How can a small helical protein grip a surface where greasy and aromatic side chains lie among polar groups, charges and exposed backbone? That is the problem posed by this site on a bacterial cupin type-2 domain-containing protein.

Target sequence: MRSRIVRASDRPTKQAPGDKFIGVVWQDQIFVPEDPSRLRVTRVSFTPGARTNWHTHAVGQILYVLTGTGRYQLEGDVVQELLPGDTVIIPANARHWHGASPDHLMVHLALSESNDKGESTEWLEPVSDADYSASAVSDT

Starting minibinder, 67 residues: RRDLLLRIFEYADAEGPEPARDVFDAMREVRRRAGGEELTRSELVRRLAESDDPAVRRIVRAVLRRQ

Predicted starting complex, target first:
Amino acid sequence: MRSRIVRASDRPTKQAPGDKFIGVVWQDQIFVPEDPSRLRVTRVSFTPGARTNWHTHAVGQILYVLTGTGRYQLEGDVVQELLPGDTVIIPANARHWHGASPDHLMVHLALSESNDKGESTEWLEPVSDADYSASAVSDT
Amino acid sequence: RRDLLLRIFEYADAEGPEPARDVFDAMREVRRRAGGEELTRSELVRRLAESDDPAVRRIVRAVLRRQ
């Protein structure tokens, strides 16, 4: 890995795979793993109402919200509202999902790693409208 | 270079969910017309400024004028 700058204007962006997301989602690769680093950083942009499927990360995941209003749920917990500047710390192998609120888009960074076996993300079932629409908890 | 796409998203979302969705729909149309060719962010923004959707054109051009 060598010192370099990747300029924002030169970075490609692409639509996310349709079988892992509900709604329209776009992704930018910010950092792709370069040996010995296993780090991956993506920027993910969700239209209002869009979200990931349920999924896990073998080493866990960190989200950092850049703009908009998001929703996040750890399995067995309530839906949480996400606002710009929030950091979400998701433990290894925990089932969860995240996405935009119904009325606002959301953009976040996602930081994750692969483990020694090369495992990273396990994608599961889509998030139902019922689970997605549950009332979100906001800090007051 | 500034993150013009993020600025476009913020501007559109401030107007409401419909303008926000319109921007994403226009991005899909730009990619469809490009025939799967990968576009840089600057090329994507430039083509959005010429979108067939007048709401999208207005939003993108307003952001570009402010830089």
């Amino acid at each position: 890995m060598r010192s370099r700058i990747v300029r924002a204007s030169d970075r490609p962006t692409k639509q996310a795979p349709g079988d892992k997301f509900i709604g329209v989602v776009w992704q930018d690769q910010i950092f792709v793993p370069e040996d010995p680093s296993r780090l991956r950083v993506t920027r993910v942009s969700f239209t209002p109402g869009a979200r990931t499927n349920w999924h896990t990360h073998a080493v866990g995941q960190i989200l950092y919200v850049l703009t908009g209003t998001g929703r996040y749920q750890l399995e067995g917990d309530v839906v949480q509202e996400l606002l710009p500047g929030d950091t979400v710390i998701i433990p290894a192998n925990a089932r969860h999902w995240h996405g935009a609120s119904p009325d606002h888009l959301m953009v976040h960074l996602a930081l994750s790693e692969s483990n020694d076996k090369g495992e990273s993300t396990e994608w599961l079932e889509p998030v139902s409208d019922a689970d997605y629409s549950a009332s979100a908890v906001s800090d007051t | 270079r500034r993150d013009l796409l993020l600025r476009i998203f913020e501007y559109a979302d401030a107007e409401g969910p419909e303008p926000a969705r319109d921007v994403f729909d226009a991005m899909r149309e730009v990619r469809r017309r490009a025939g799967g060719e990968e576009l840089t962010r600057s090329e994507l923004v430039r083509r959005l400024a010429e979108s067939d959707d007048p709401a999208v054109r207005r939003i993108v051009r307003a952001v570009l004028r402010r830089q």

Every structure and outcome here is a computed view of the interface, and none is a laboratory measurement. Each candidate makes changes to the current lead, initially the starting binder.

## Candidate 1

Binder F24, in helix 2, rests against target V24, W26, S45, F46 and T47. Does F24H reduce predicted affinity?

Prediction: Yes, it reduces it. Histidine hydrogen-bonds to target W26 and still meets T47, but leaves the rest of the patch. A smaller, polar ring probably covers this surface poorly.

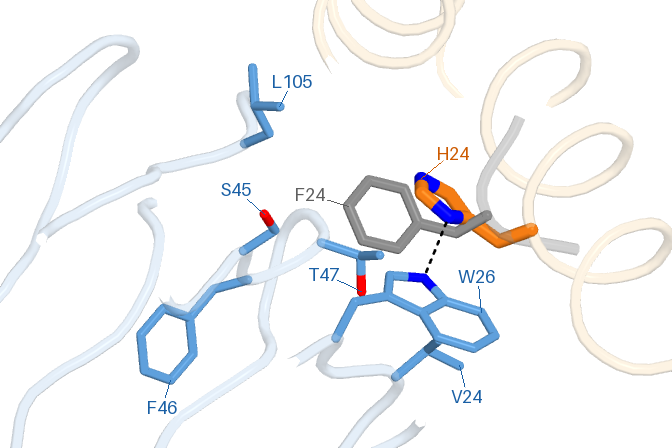
F24H beside target V24, W26, S45 and T47, with the old side chain gray, the new one orange and target residues blue. Here and below, any dashes link polar atoms that lie close in one sampled model; the discussion ignores those that don't recur across predictions.

## Candidate 2

Binder R1 grazes target A8 and S9, and binder A20 sits against target P48. Which way does predicted binding move with R1T/A20W?

Prediction: Sharply downward. The binder can no longer be placed reliably. Tryptophan may be too bulky for alanine's space, though the changes are not tested separately.

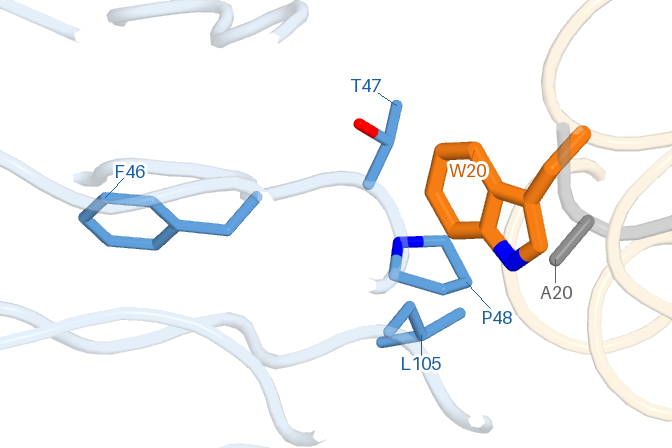
A20W near target F46, T47, P48 and L105.

## Candidate 3

Binder F24 covers the patch around target W26, a residue that binder R31 also touches. Up, down, or flat: predicted binding after F24L/R31W?

Prediction: Down. Leucine meets target T47 and L105 and has a backbone hydrogen bond with W26, but loses V24, S45 and F46. The new tryptophan still touches target W26. Reduced coverage may explain the decline, but either change could contribute.

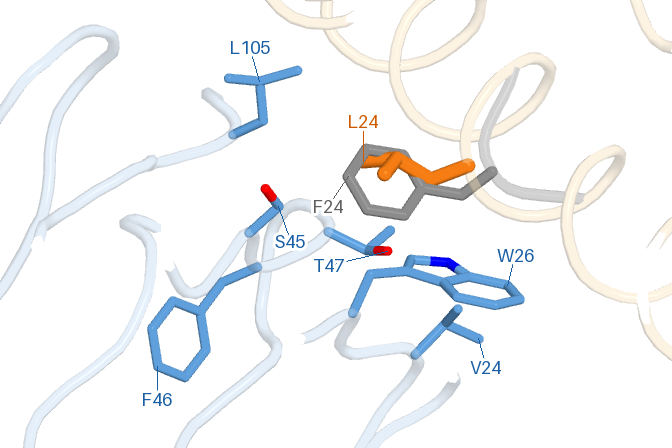
F24L among target V24, W26, S45, F46, T47 and L105.

## Candidate 4

Binder L44, in helix 3, only brushes target T13. Is L44R predicted to bind more strongly than the current lead?

Prediction: No, far more weakly. No dependable binding arrangement emerges. So slight a contact cannot explain this; perhaps a charge here disrupts the binder's own core.

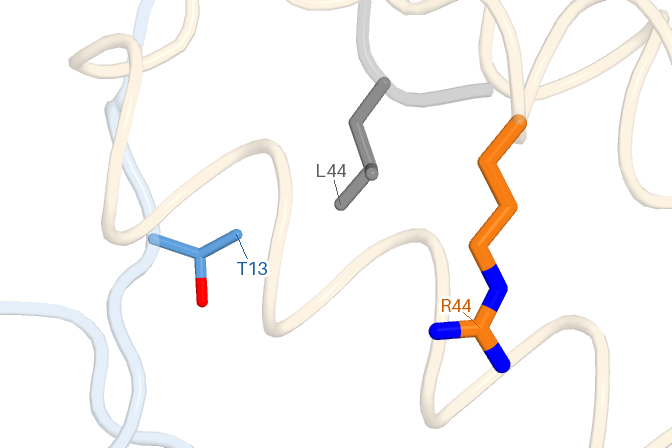
L44R near target T13, overlaid on the earlier design's pose.

## Candidate 5

Binder D3 forms a salt bridge with target R43, and binder R21 lies against target P48. Does D3Q/R21F reduce predicted affinity?

Prediction: Yes, greatly. The binder's placement becomes uncertain. Glutamine cannot keep the charge pair, and phenylalanine may suit its position poorly, but their effects cannot be separated.

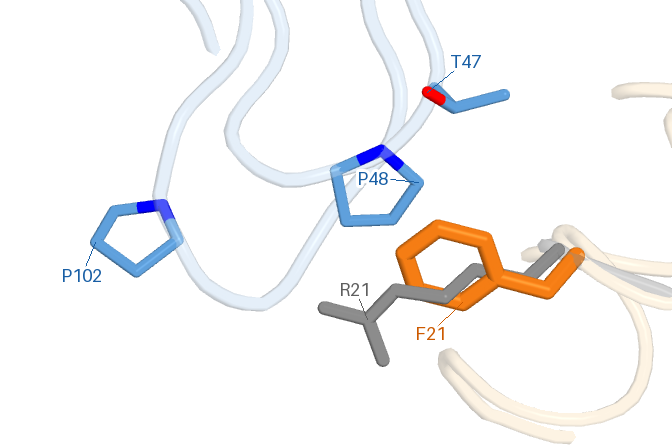
R21F beside target T47, P48 and P102.

## Candidate 6

Binder R1 skims target A8 and S9. Binder D13 nestles against target H104 and L105, hydrogen-bonding to the histidine and the leucine's backbone. In which direction does R1F/D13E shift modelled binding?

Prediction: Steeply downward. No convincing complex forms. Glutamate's extra carbon may misalign the hydrogen bonds despite preserving the charge, although R1F could also matter.

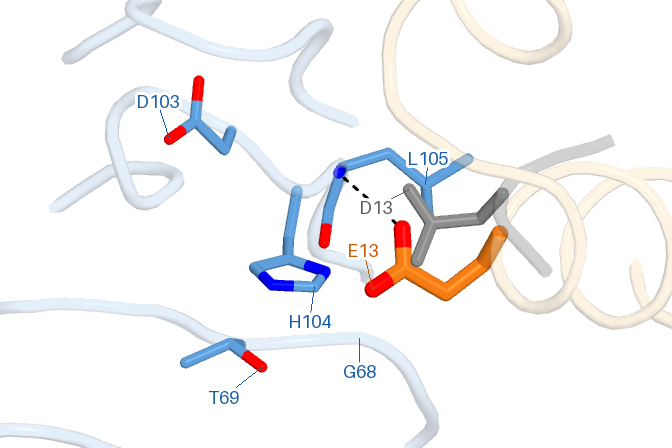
D13E near target G68, D103, H104 and L105.

## Candidate 7

In helix 2, binder R21 touches target P48 and binder M27 touches target W26. Up, down, or flat: expected binding after R21E/M27R?

Prediction: Far down. The binder finds no well-defined position. Reversing one charge and adding another in place of a hydrophobic contact are both plausible causes.

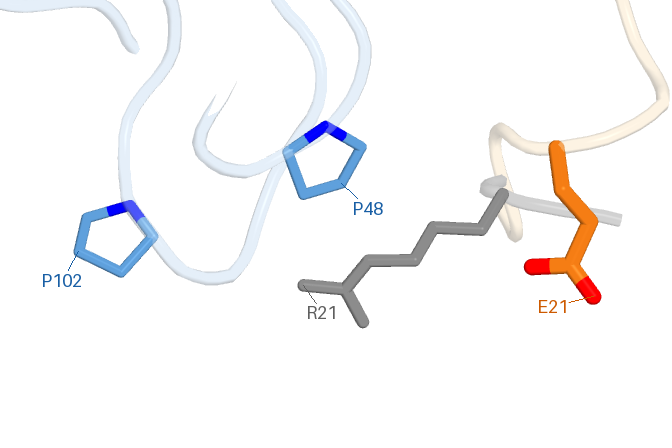
R21E beside target P48 and P102.

## Candidate 8

Binder F24 spans target V24, W26, S45, F46 and T47. Is F24I a stronger predicted binder than the current lead?

Prediction: No, much weaker. Its docking is too uncertain to assign contacts. Short, branched isoleucine probably cannot replace a broad, flat ring.

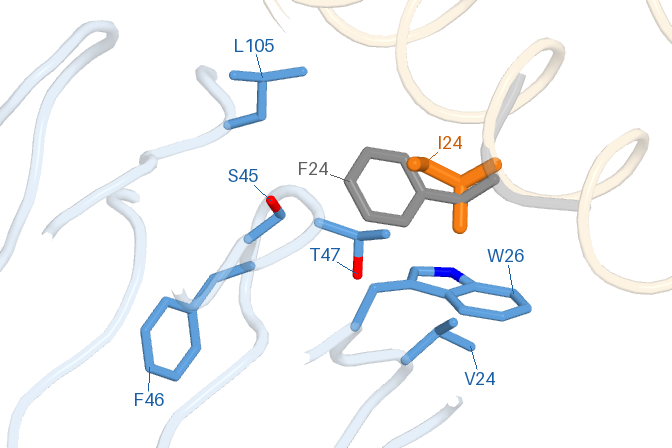
F24I among target V24, W26, S45, F46, T47 and L105.

## Candidate 9

Binder F9, in helix 1, lies across target S45, L105 and V107, while binder M27 meets target W26. Does F9M/M27R reduce computed affinity?

Prediction: Yes, severely. The binding geometry is unresolved. Both candidates containing M27R fare badly, which casts suspicion on that change without isolating it.

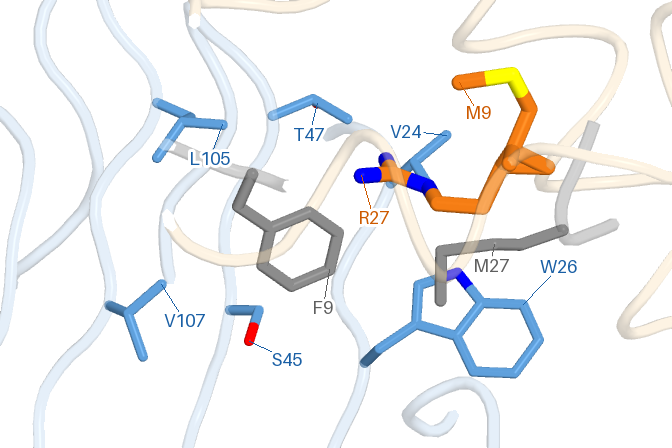
F9M/M27R overlaid on the earlier design's pose, near target W26, S45, L105 and V107.

## Candidate 10

Binder F9 contacts target S45, L105 and V107, and binder R31 leans on target W26. Which way does predicted binding move with F9Y/R31H?

Prediction: Upward, and this becomes the current lead. Both new residues keep those contacts, and histidine adds a hydrogen bond to the backbone of target T13. Binder R28 now reaches target W26, and binder E38 forms a salt bridge with target K14. Adding polar contacts while preserving packing probably helps, though neither change can be credited alone.

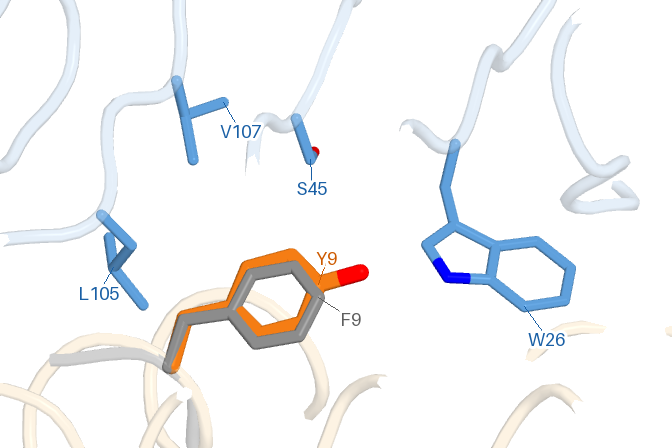
F9Y beside target W26, S45, L105 and V107.

## Candidate 11

Binder R41, in helix 3, pairs its backbone with those of target S9 and R11. It forms a salt bridge with target D28 but lies near the target's positive R11 and R43. Up, down, or flat: predicted binding after R41Q?

Prediction: Up, so R41Q joins F9Y/R31H in the current lead. Glutamine retains the backbone hydrogen bonds and rests against target A8 and S9. Relief of charge repulsion appears to outweigh the lost salt bridge.

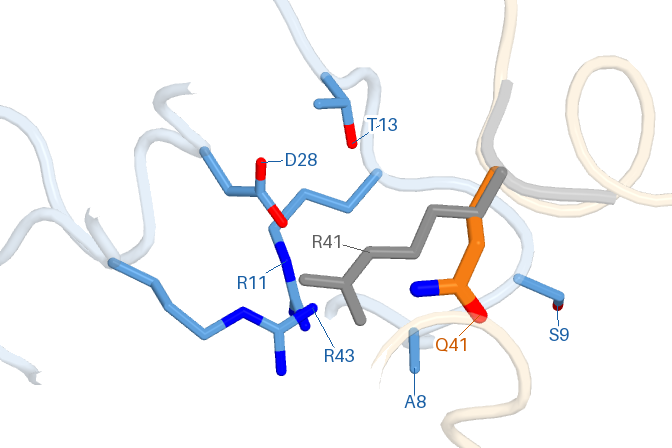
R41Q among target A8, S9, R11, D28 and R43.

## Candidate 12

Binder D3 touches target A8 and pairs its charge with target R43. Is D3N expected to bind more strongly than the current lead?

Prediction: No, more weakly. Asparagine makes a hydrogen bond to target R43 in place of the salt bridge. Since its shape resembles aspartate's, the negative charge is probably what matters.

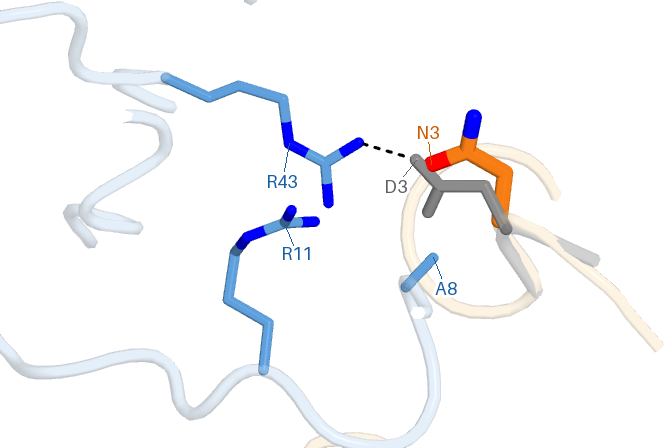
D3N near target A8, R11 and R43.

## Candidate 13

Binder L6 meets target V107. Binder E38, in a loop, touches target P12 and forms a salt bridge with target K14. Does L6Y/E38F reduce predicted affinity?

Prediction: Yes, it reduces it. Tyrosine reaches target R43, L66 and T67, hydrogen-bonding to the L66 backbone, while phenylalanine spreads over target P12, T13, K14 and Q29. These gains may not repay losing the salt bridge and the contact with target V107.

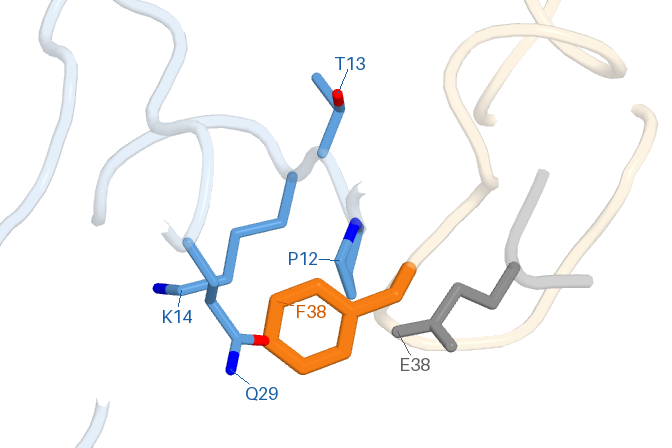
E38F beside target P12, T13, K14 and Q29.

## Candidate 14

Binder R21 lies against target P48 and, in the current lead, hydrogen-bonds to the backbone of target P102. In which direction does R21M shift modelled binding?

Prediction: Downward. Methionine touches target T47 and P48 but cannot donate that hydrogen bond. Binder R28 also loses contact with target Q15, V24 and W26. Either loss could account for the decline.

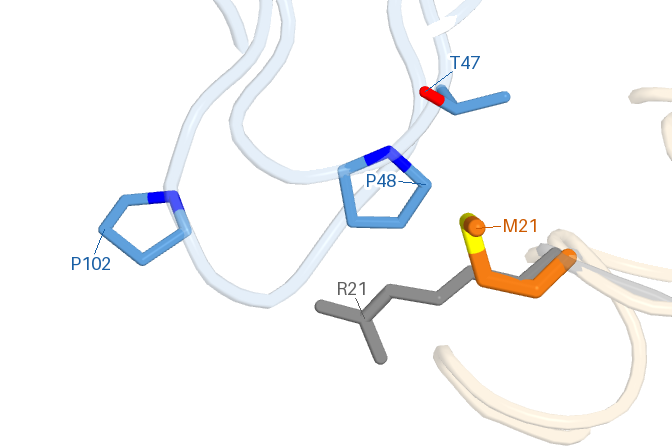
R21M near target T47, P48 and P102.

## Candidate 15

Binder L5 touches target T13, and binder R28 stretches over target Q15, V24 and W26. Up, down, or flat: predicted binding after L5I/R28V?

Prediction: Roughly flat, so the current lead stays. Isoleucine only grazes target R43, while valine keeps target V24 and W26. Those retained hydrophobic contacts may matter more than the ones surrendered.

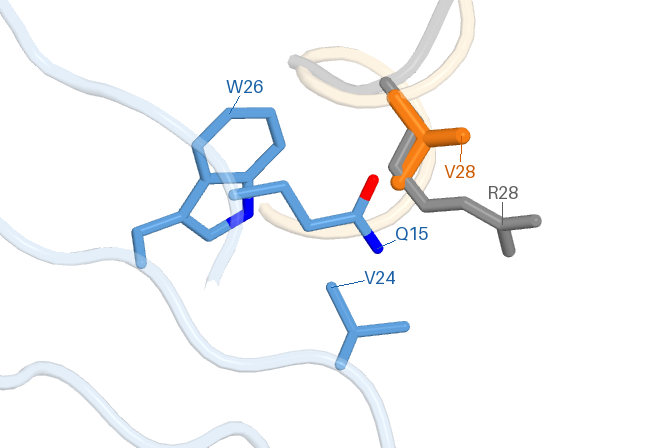
R28V beside target Q15, V24 and W26.

## Candidate 16

Binder F24 now reaches target L105 as well as V24, W26, S45, F46 and T47. In this updated background, is F24I a stronger predicted binder than the current lead?

Prediction: No, weaker. The drop is milder than before, and the binder stays docked. Isoleucine retains target V24, T47 and L105 but loses W26, S45 and F46, again suggesting that it covers too little surface.

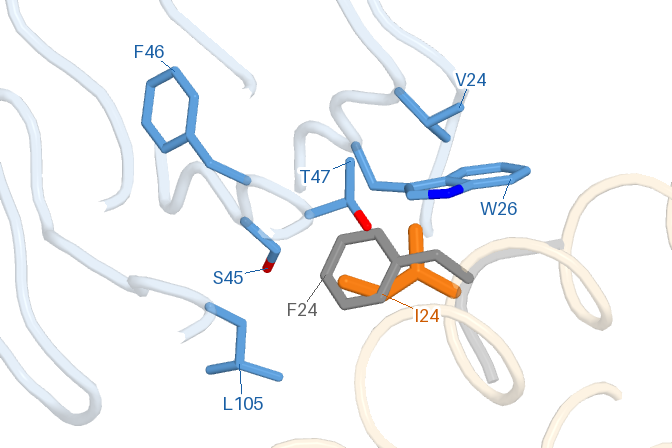
F24I beside target V24, W26, S45, F46, T47 and L105.

## What does this target want?

The best design carries F9Y/R31H/R41Q. It is predicted to bind far better than the starting binder, with a confidently modelled interface.

Final sequence: RRDLLLRIYEYADAEGPEPARDVFDAMREVHRRAGGEELTQSELVRRLAESDDPAVRRIVRAVLRRQ

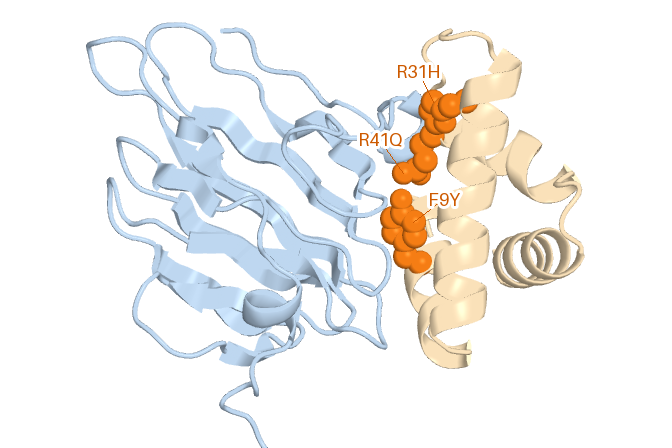
The final complex, with the target pale blue, the binder pale orange and side chains that differ from the start as orange spheres.

The predictions favor aromatic coverage of the target's strands. At binder position 24, phenylalanine outperforms histidine and isoleucine, and the leucine-containing candidate also falls short. Binder Y9 covers target S45, L105 and V107, while binder M27 and H31 flank target W26. Tyrosine and histidine are supported only as a pair, and position 28 appears to tolerate valine.

Around this patch, the predictions favor matched polar chemistry: a negative charge at binder position 3 facing target R43, neutral glutamine at 41 near the target's arginines, and arginine at 21 reaching the target's backbone. Paired changes suggest, less firmly, keeping binder D13 for its hydrogen bonds, E38 for its salt bridge, a small residue at 20 and an uncharged one at 27. The predictions disfavor arginine at binder positions 41 and 44, and trading well-placed polar contacts for extra hydrophobic surface.